Scientist: This site on a bacterial MIP18 family-like domain-containing protein is mostly loops, mixing tryptophans and prolines with exposed backbone and some charged side chains. An antibody must cover the nonpolar parts without stranding polar groups away from water.

The target is: MSETLEMKPASEEELREALYDVVDPELGIDVVNLGLIYGIHIDDSNVATIDMTLTSAACPLTDVIEDQAKSATDGLVSELRINWVWMPPWGPDKITDDGREQLRALGFNV

The starting antibody Fv is: VH: EVQLLESGGGLVQPGGSLRLSCAASGFTFSNFAMSWVRQAPGKGLEWVSAISKDGSSTYYADSVKGRFTISRDNSKNTLYLQMNSLRAEDTAVYYCAKDFLGIPAWDFWGQGTLVTVSS VL: DIQMTQSPSSLSASVGDRVTITCRASQSVNAFLNWYQQKPGKAPKLLIYAAISLQSGVPSRFSGSGSGTDFTLTISSLQPEDFATYYCQQYNTYPFTFGQGTKVEIK

A model of the two together, with the target as the first chain:
Amino acid sequence: MSETLEMKPASEEELREALYDVVDPELGIDVVNLGLIYGIHIDDSNVATIDMTLTSAACPLTDVIEDQAKSATDGLVSELRINWVWMPPWGPDKITDDGREQLRALGFNV
Amino acid sequence: EVQLLESGGGLVQPGGSLRLSCAASGFTFSNFAMSWVRQAPGKGLEWVSAISKDGSSTYYADSVKGRFTISRDNSKNTLYLQMNSLRAEDTAVYYCAKDFLGIPAWDFWGQGTLVTVSS
Amino acid sequence: DIQMTQSPSSLSASVGDRVTITCRASQSVNAFLNWYQQKPGKAPKLLIYAAISLQSGVPSRFSGSGSGTDFTLTISSLQPEDFATYYCQQYNTYPFTFGQGTKVEIK
């Protein structure tokens, strides 16, 4: 179905916009503003692979975030995959200005 | 100013119980995972236990699993450690420690409370 | 459990010396490694998180390097206030574990 000319492949921009709906439950803001997305890849079959990190690999939240991401991109791609990456290590310098404002409103000192 | 104040330490016999408290102030306690870290006199640091920000997940070092229970009361800004079946090797200063922005890197620690387990 | 082995266990150095402390993990911890400084009678202080990232307020003479299993804390020019015990700690996998510590003493 995704390989037919009846369905247009998703763009990286469309996927990034959808990922604003995916929330890191530890910090309470979206993965885009946290700077957790290291890459977005879309193949010829409209399968999206998101290179994504977390603030810590020990956290058992990968399933939660994968479920949110699949839900947020439903209807845009034939399949969503998360490639969990830990290098380069995430740090607070990756948080956007909007992300910092949201975290401050939640009581984080950023 | 972030402050973490441990209390409840003392002298206890082997097999006894003790409950430690950690009063938190100067930050939004309910937004942060917390840990207990201990240090036996003259020895290194040992992570003991951690609890998620809402209390839904708890984690323990093998040495204390089944004997210690971590808990928190976010309405009171307080972290707890219930220690049962205490052993001599549990003798240590117990620190309460706060996660740094979703990373199990502890940017603030209390001053510690001493637990001595001795006959 | 991931065992963290620090080297050396202790060292003596003079003010101005370059000091290097190593930390070896029994299996990969990626970059999920912290360094702490502890002075006698005090709680530990976070220096480095994520192997290389300097915590706010920590002097730039401290640096971290490494990934996987081999990590290094470097003090480029030792100062009087740097005489302390240093610990590495991994946060890749529960249970979180510390190295045994490295005591840095004044010569």

Colleague: All structures and outcomes here are computed predictions, not measurements. H: and L: mark the antibody's heavy and light chains, and unprefixed residues are the target's. Numbering is sequential along each chain. Each step modifies the incumbent, the best design so far.

Scientist: The first swap is L:F96->Y, where a CDR-L3 phenylalanine rests against A58. What does a hydroxyl do?

Colleague: The modelled interface deteriorates. The tyrosine cannot be placed reliably, so the cause is unclear, and phenylalanine stays.

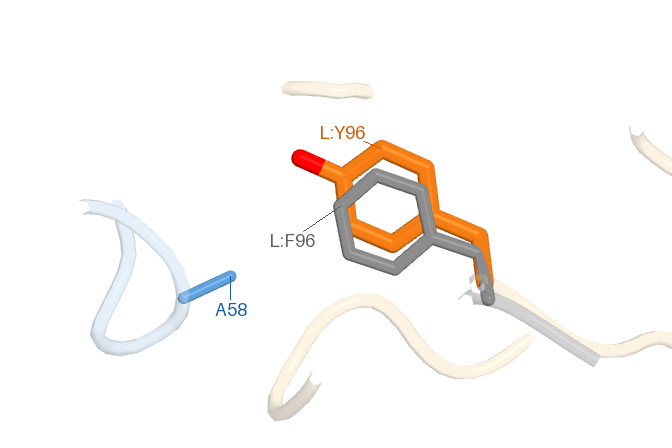
L:F96->Y near A58, with the old side chain gray, the new one orange and target residues blue. Dashes in these pictures mark polar contacts in a single prediction; the text goes by what most predictions agree on, which may be fewer bonds.

Scientist: In CDR-H3, a glycine's backbone hydrogen-bonds to T55. What about H:G102->A?

Colleague: This is expected to be a much stronger binder and becomes the incumbent. Alanine keeps the bond and touches E26, L27 and T55, though H:I103 leaves T55. The methyl probably fills a small gap and may steady the loop.

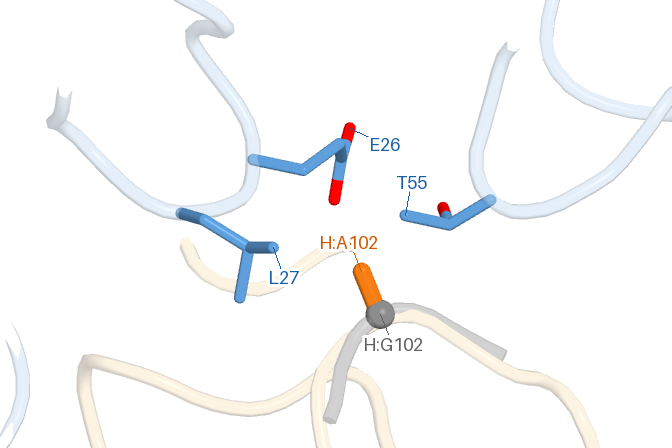
H:G102->A with E26, L27 and T55.

Scientist: H:P104->D + L:A31->D replaces a proline against S56 and an alanine against M87 and P89. How do two acids fare?

Colleague: The modelled interface deteriorates sharply, and both are dropped. Neither has a dependable position. Charge beside nonpolar groups or a loosened loop could be responsible, but the swaps cannot be separated.

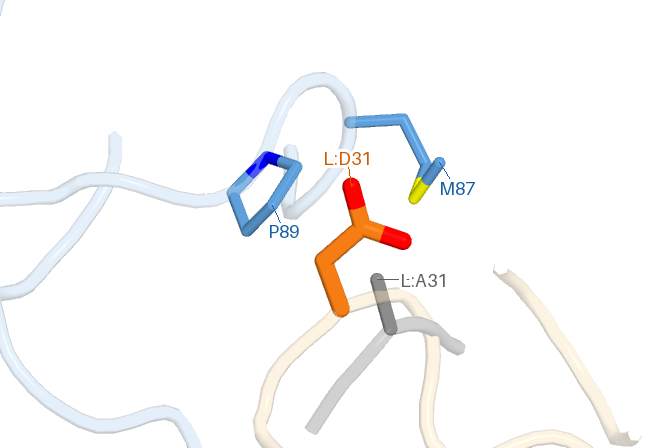
L:A31->D with M87 and P89.

Scientist: What if L:F96->N exchanges the ring on A58 for a small amide?

Colleague: We expect a much weaker binder. Asparagine makes no lasting contact with the target, presumably being too short and polar to replace the ring.

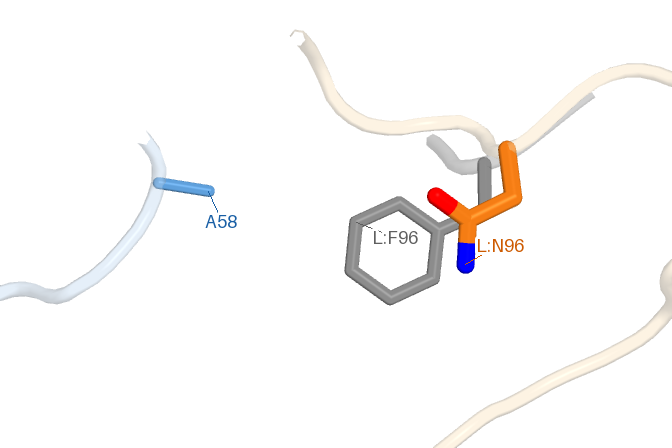
L:F96->N beside A58.

Scientist: H:A102->L enlarges the alanine touching E26, L27 and T55. What follows?

Colleague: The modelled interface deteriorates greatly, so alanine stays. Leucine touches L27, T55 and W90 and keeps the backbone bond, but leaves E26, while H:K53 loses its bond to the P25 backbone. The bulk may push that target loop away.

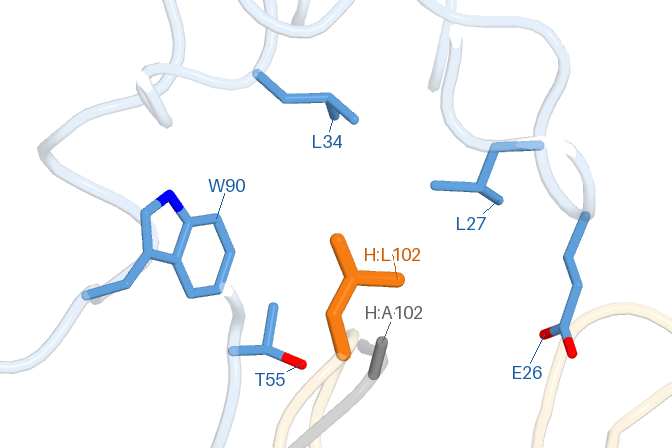
H:A102->L among E26, L27, L34, T55 and W90.

Scientist: A CDR-L3 tyrosine also lies against A58. How does L:Y94->I do?

Colleague: It is expected to be a weaker binder. Isoleucine only grazes A58, and side-chain contacts from H:A102 to T55 and H:P104 to S56 disappear. The ring may help seat the neighbouring heavy-chain loop.

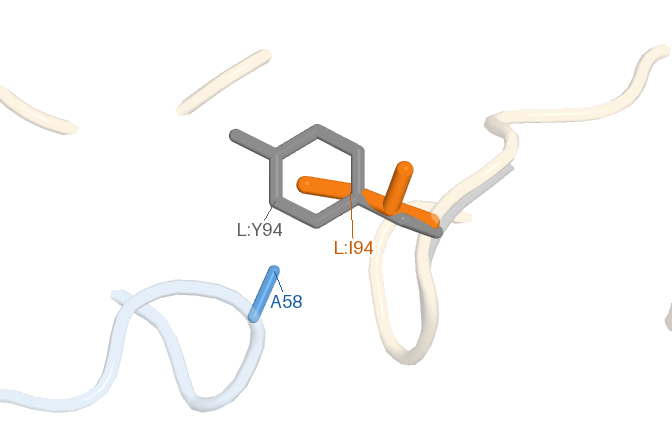
L:Y94->I beside A58.

Scientist: And H:P104->E, at the CDR-H3 proline that meets S56?

Colleague: The modelled interface deteriorates badly. Glutamate hardly reaches S56, and H:I103 replaces H:A102 against T55. Losing proline's rigidity may reshape the loop, and the charge gains no evident partner.

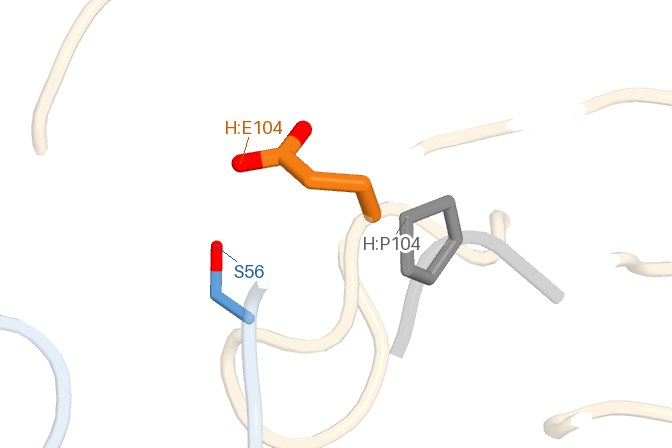
H:P104->E beside S56.

Scientist: L:Y49->V + L:N92->M changes a framework tyrosine on P92 and a CDR-L3 asparagine skimming A57 and A58. What happens?

Colleague: A much weaker binder is expected. Valine still meets P92, and methionine meets A57. However, H:K53 loses its P25 bond and E26 packing, and H:L101 trades W90 for L27, suggesting a shifted fit.

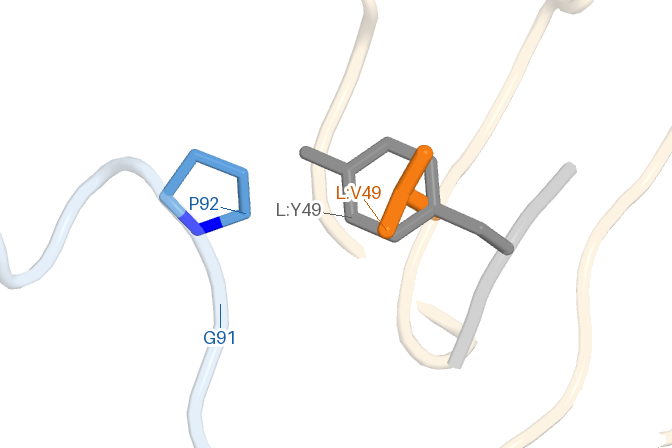
L:Y49->V with G91 and P92.

Scientist: What does L:Y49->V do alone, removing only the ring on P92?

Colleague: Again the modelled interface deteriorates sharply, so this swap suffices for a large loss. Valine has no stable contact here, and L:S53 meets P92 instead. H:L101 again trades W90 for L27, H:A102 loses its T55 bond, and H:N31 leaves F108. The ring seems to position both chains.

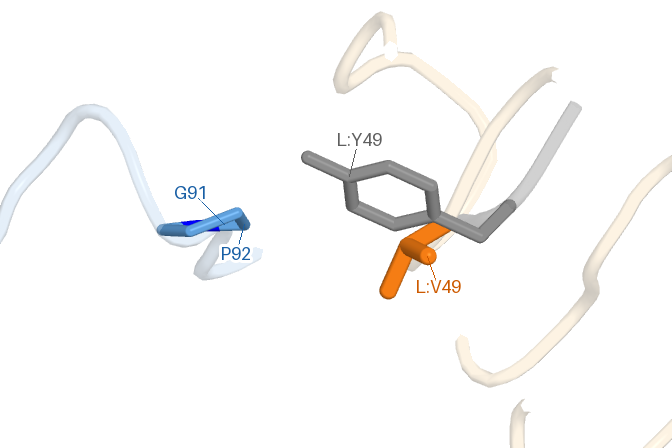
L:Y49->V alone, with G91 and P92.

Scientist: Consider H:L101->I + H:I103->K in CDR-H3. The leucine touches W90 and P92, and the isoleucine touches W90.

Colleague: That is expected to be a far weaker binder. Neither new residue is placed with confidence. Burying lysine against W90 could be costly, but so could the altered branching at H:101.

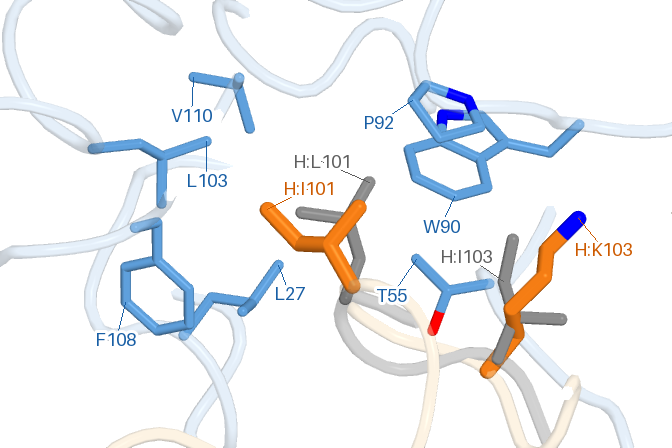
H:L101->I + H:I103->K with target residues including L27, W90, P92 and F108.

Scientist: How about H:P104->D + L:F96->L, changing the proline on S56 and the ring on A58?

Colleague: The modelled interface deteriorates severely. Aspartate hydrogen-bonds to S56, and contacts appear elsewhere with P60, L106 and G107. But leucine scarcely meets A58, H:K53 loses its bonds to the P25 and E26 backbone, and H:A102 loses its T55 packing. The additions apparently cannot repay those losses.

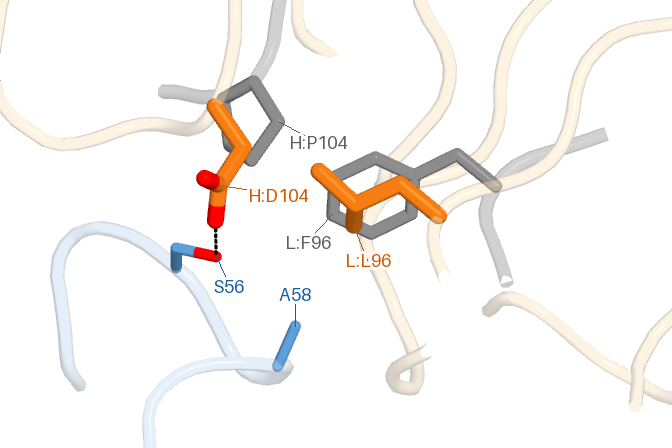
H:P104->D + L:F96->L with S56 and A58.

Scientist: L:Y49->D puts an acid where the tyrosine covers P92. What is the prediction?

Colleague: A much weaker binder is expected, leaving the incumbent with only H:G102->A. No trustworthy placement emerges, though a short carboxylate is plausibly a poor partner for proline's nonpolar ring.

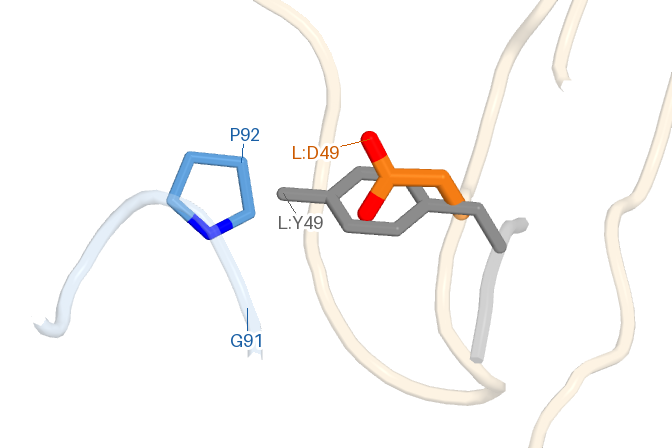
L:Y49->D with G91 and P92.

Scientist: L:S53->Y enlarges a CDR-L2 serine with no consistent target contact. Does it matter?

Colleague: The modelled interface improves, giving a new incumbent. Tyrosine hydrogen-bonds to the P89 backbone and lies along P89, W90 and G91. L:I52 replaces L:A50 against P89 and L:S67 reaches M87, though H:A102 loses its T55 packing. Broader coverage of this stretch probably explains the gain.

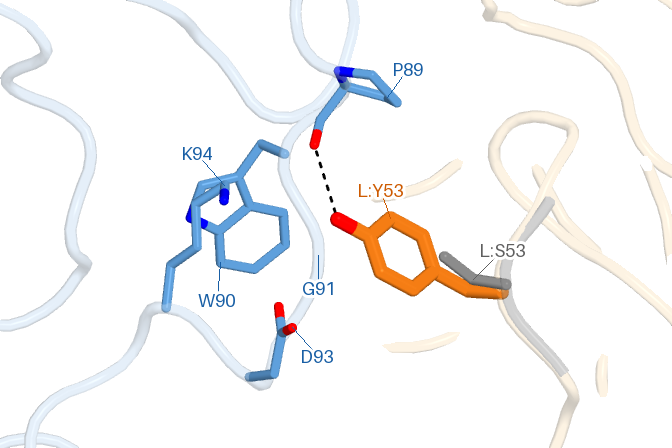
L:S53->Y with P89, W90, G91, D93 and K94.

Scientist: A CDR-H2 serine likewise lacks a regular partner. What comes of H:S52->R?

Colleague: The modelled interface is about as good as before, so serine stays. Arginine forms a salt bridge with E26, while H:L101 leaves F108. That loss, or the cost of taking water from the charges, may cancel the benefit.

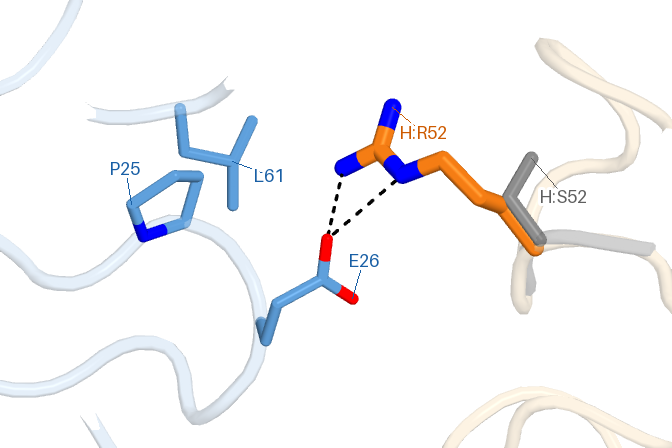
H:S52->R with P25, E26 and L61.

Scientist: H:I103->M + L:Y49->F alters the isoleucine on W90 and the tyrosine on P92. How does the pair fare?

Colleague: It is expected to be a stronger binder, and both swaps join the incumbent. Methionine spans T55 and W90, and phenylalanine retains P92. L:Y53 now touches and hydrogen-bonds to D93, while H:P104 leaves S56. A flexible side chain and a preserved ring may settle better together, but neither swap can take the credit alone.

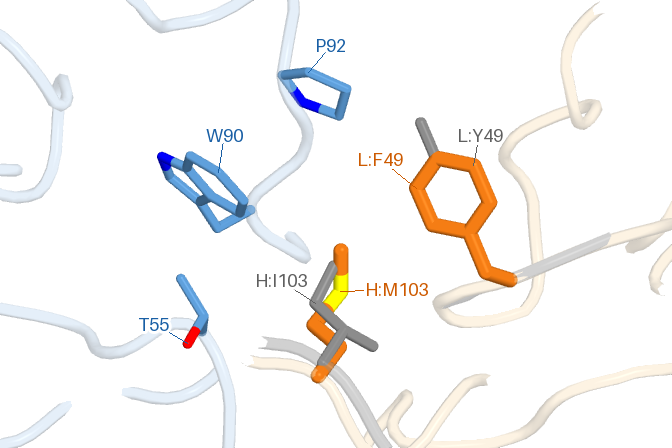
H:I103->M + L:Y49->F with T55, W90 and P92.

Scientist: In CDR-L1, an asparagine leans on W86. What about L:N30->T?

Colleague: Predicted binding is essentially unchanged, and asparagine is kept. Threonine also touches W86, so it may do the same job. L:Y53 loses its D93 contacts, which hints that they contribute little.

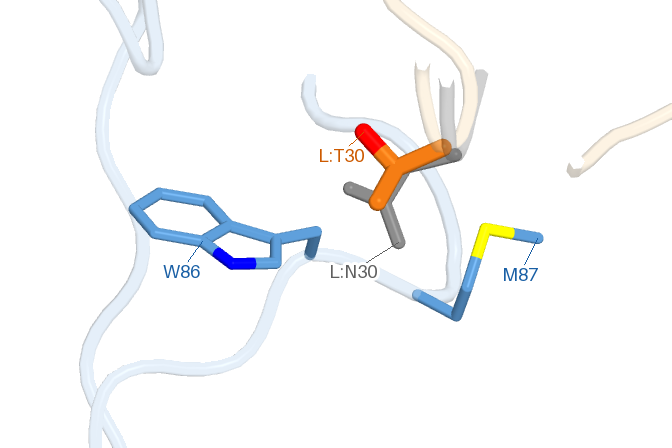
L:N30->T with W86 and M87.

Scientist: H:T28->R lengthens a CDR-H1 threonine that just brushes L106 and G107. What results?

Colleague: The modelled interface holds roughly level, so the incumbent stands. Arginine bonds to the A105 backbone and rests on L106 and G107. Immobilizing such a flexible side chain may cost what those contacts provide.

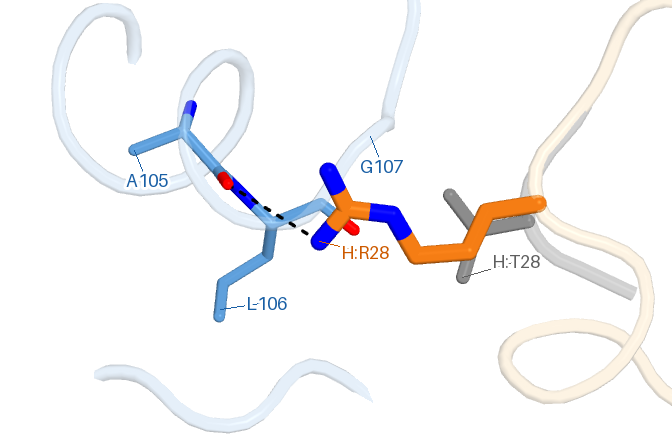
H:T28->R with A105, L106 and G107.

Scientist: Which design is best overall?

Colleague: The one carrying H:G102->A + H:I103->M + L:Y49->F + L:S53->Y. It is expected to be a much stronger binder than the start, and its interface is predicted with confidence.

Its sequence is: VH: EVQLLESGGGLVQPGGSLRLSCAASGFTFSNFAMSWVRQAPGKGLEWVSAISKDGSSTYYADSVKGRFTISRDNSKNTLYLQMNSLRAEDTAVYYCAKDFLAMPAWDFWGQGTLVTVSS VL: DIQMTQSPSSLSASVGDRVTITCRASQSVNAFLNWYQQKPGKAPKLLIFAAIYLQSGVPSRFSGSGSGTDFTLTISSLQPEDFATYYCQQYNTYPFTFGQGTKVEIK

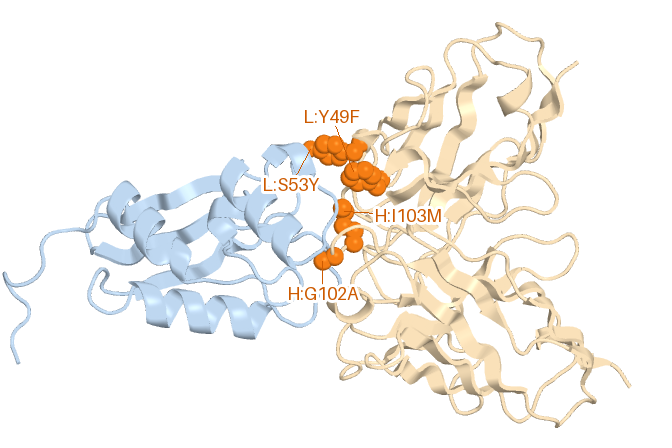
The final complex, with the target pale blue, the binder pale orange and changed side chains as orange spheres.

Scientist: So what does this target want from a binder?

Colleague: The predictions favor closely fitted, largely nonpolar coverage of L27, T55 and the stretch from P89 to P92. CDR-H3 supplies leucine at H:101, alanine rather than glycine or leucine at H:102, and proline at H:104. Methionine at H:103 is favored together with phenylalanine at L:49.

On the light chain, they favor an aromatic ring at L:49 over P92, tyrosine at L:53 along P89 to G91, and L:Y94 and L:F96 against A58. The best model also retains backbone hydrogen bonds at P25 and E26 from H:K53 and at L106 from H:N31, though neither antibody residue is varied.

They argue against shrinking the rings at L:49, L:94 and L:96, adding polarity at L:96, overfilling H:102, or putting charge into the packed centre. Arginines at the rim add contacts without improving predicted binding, so a new contact should be weighed against what it costs and displaces.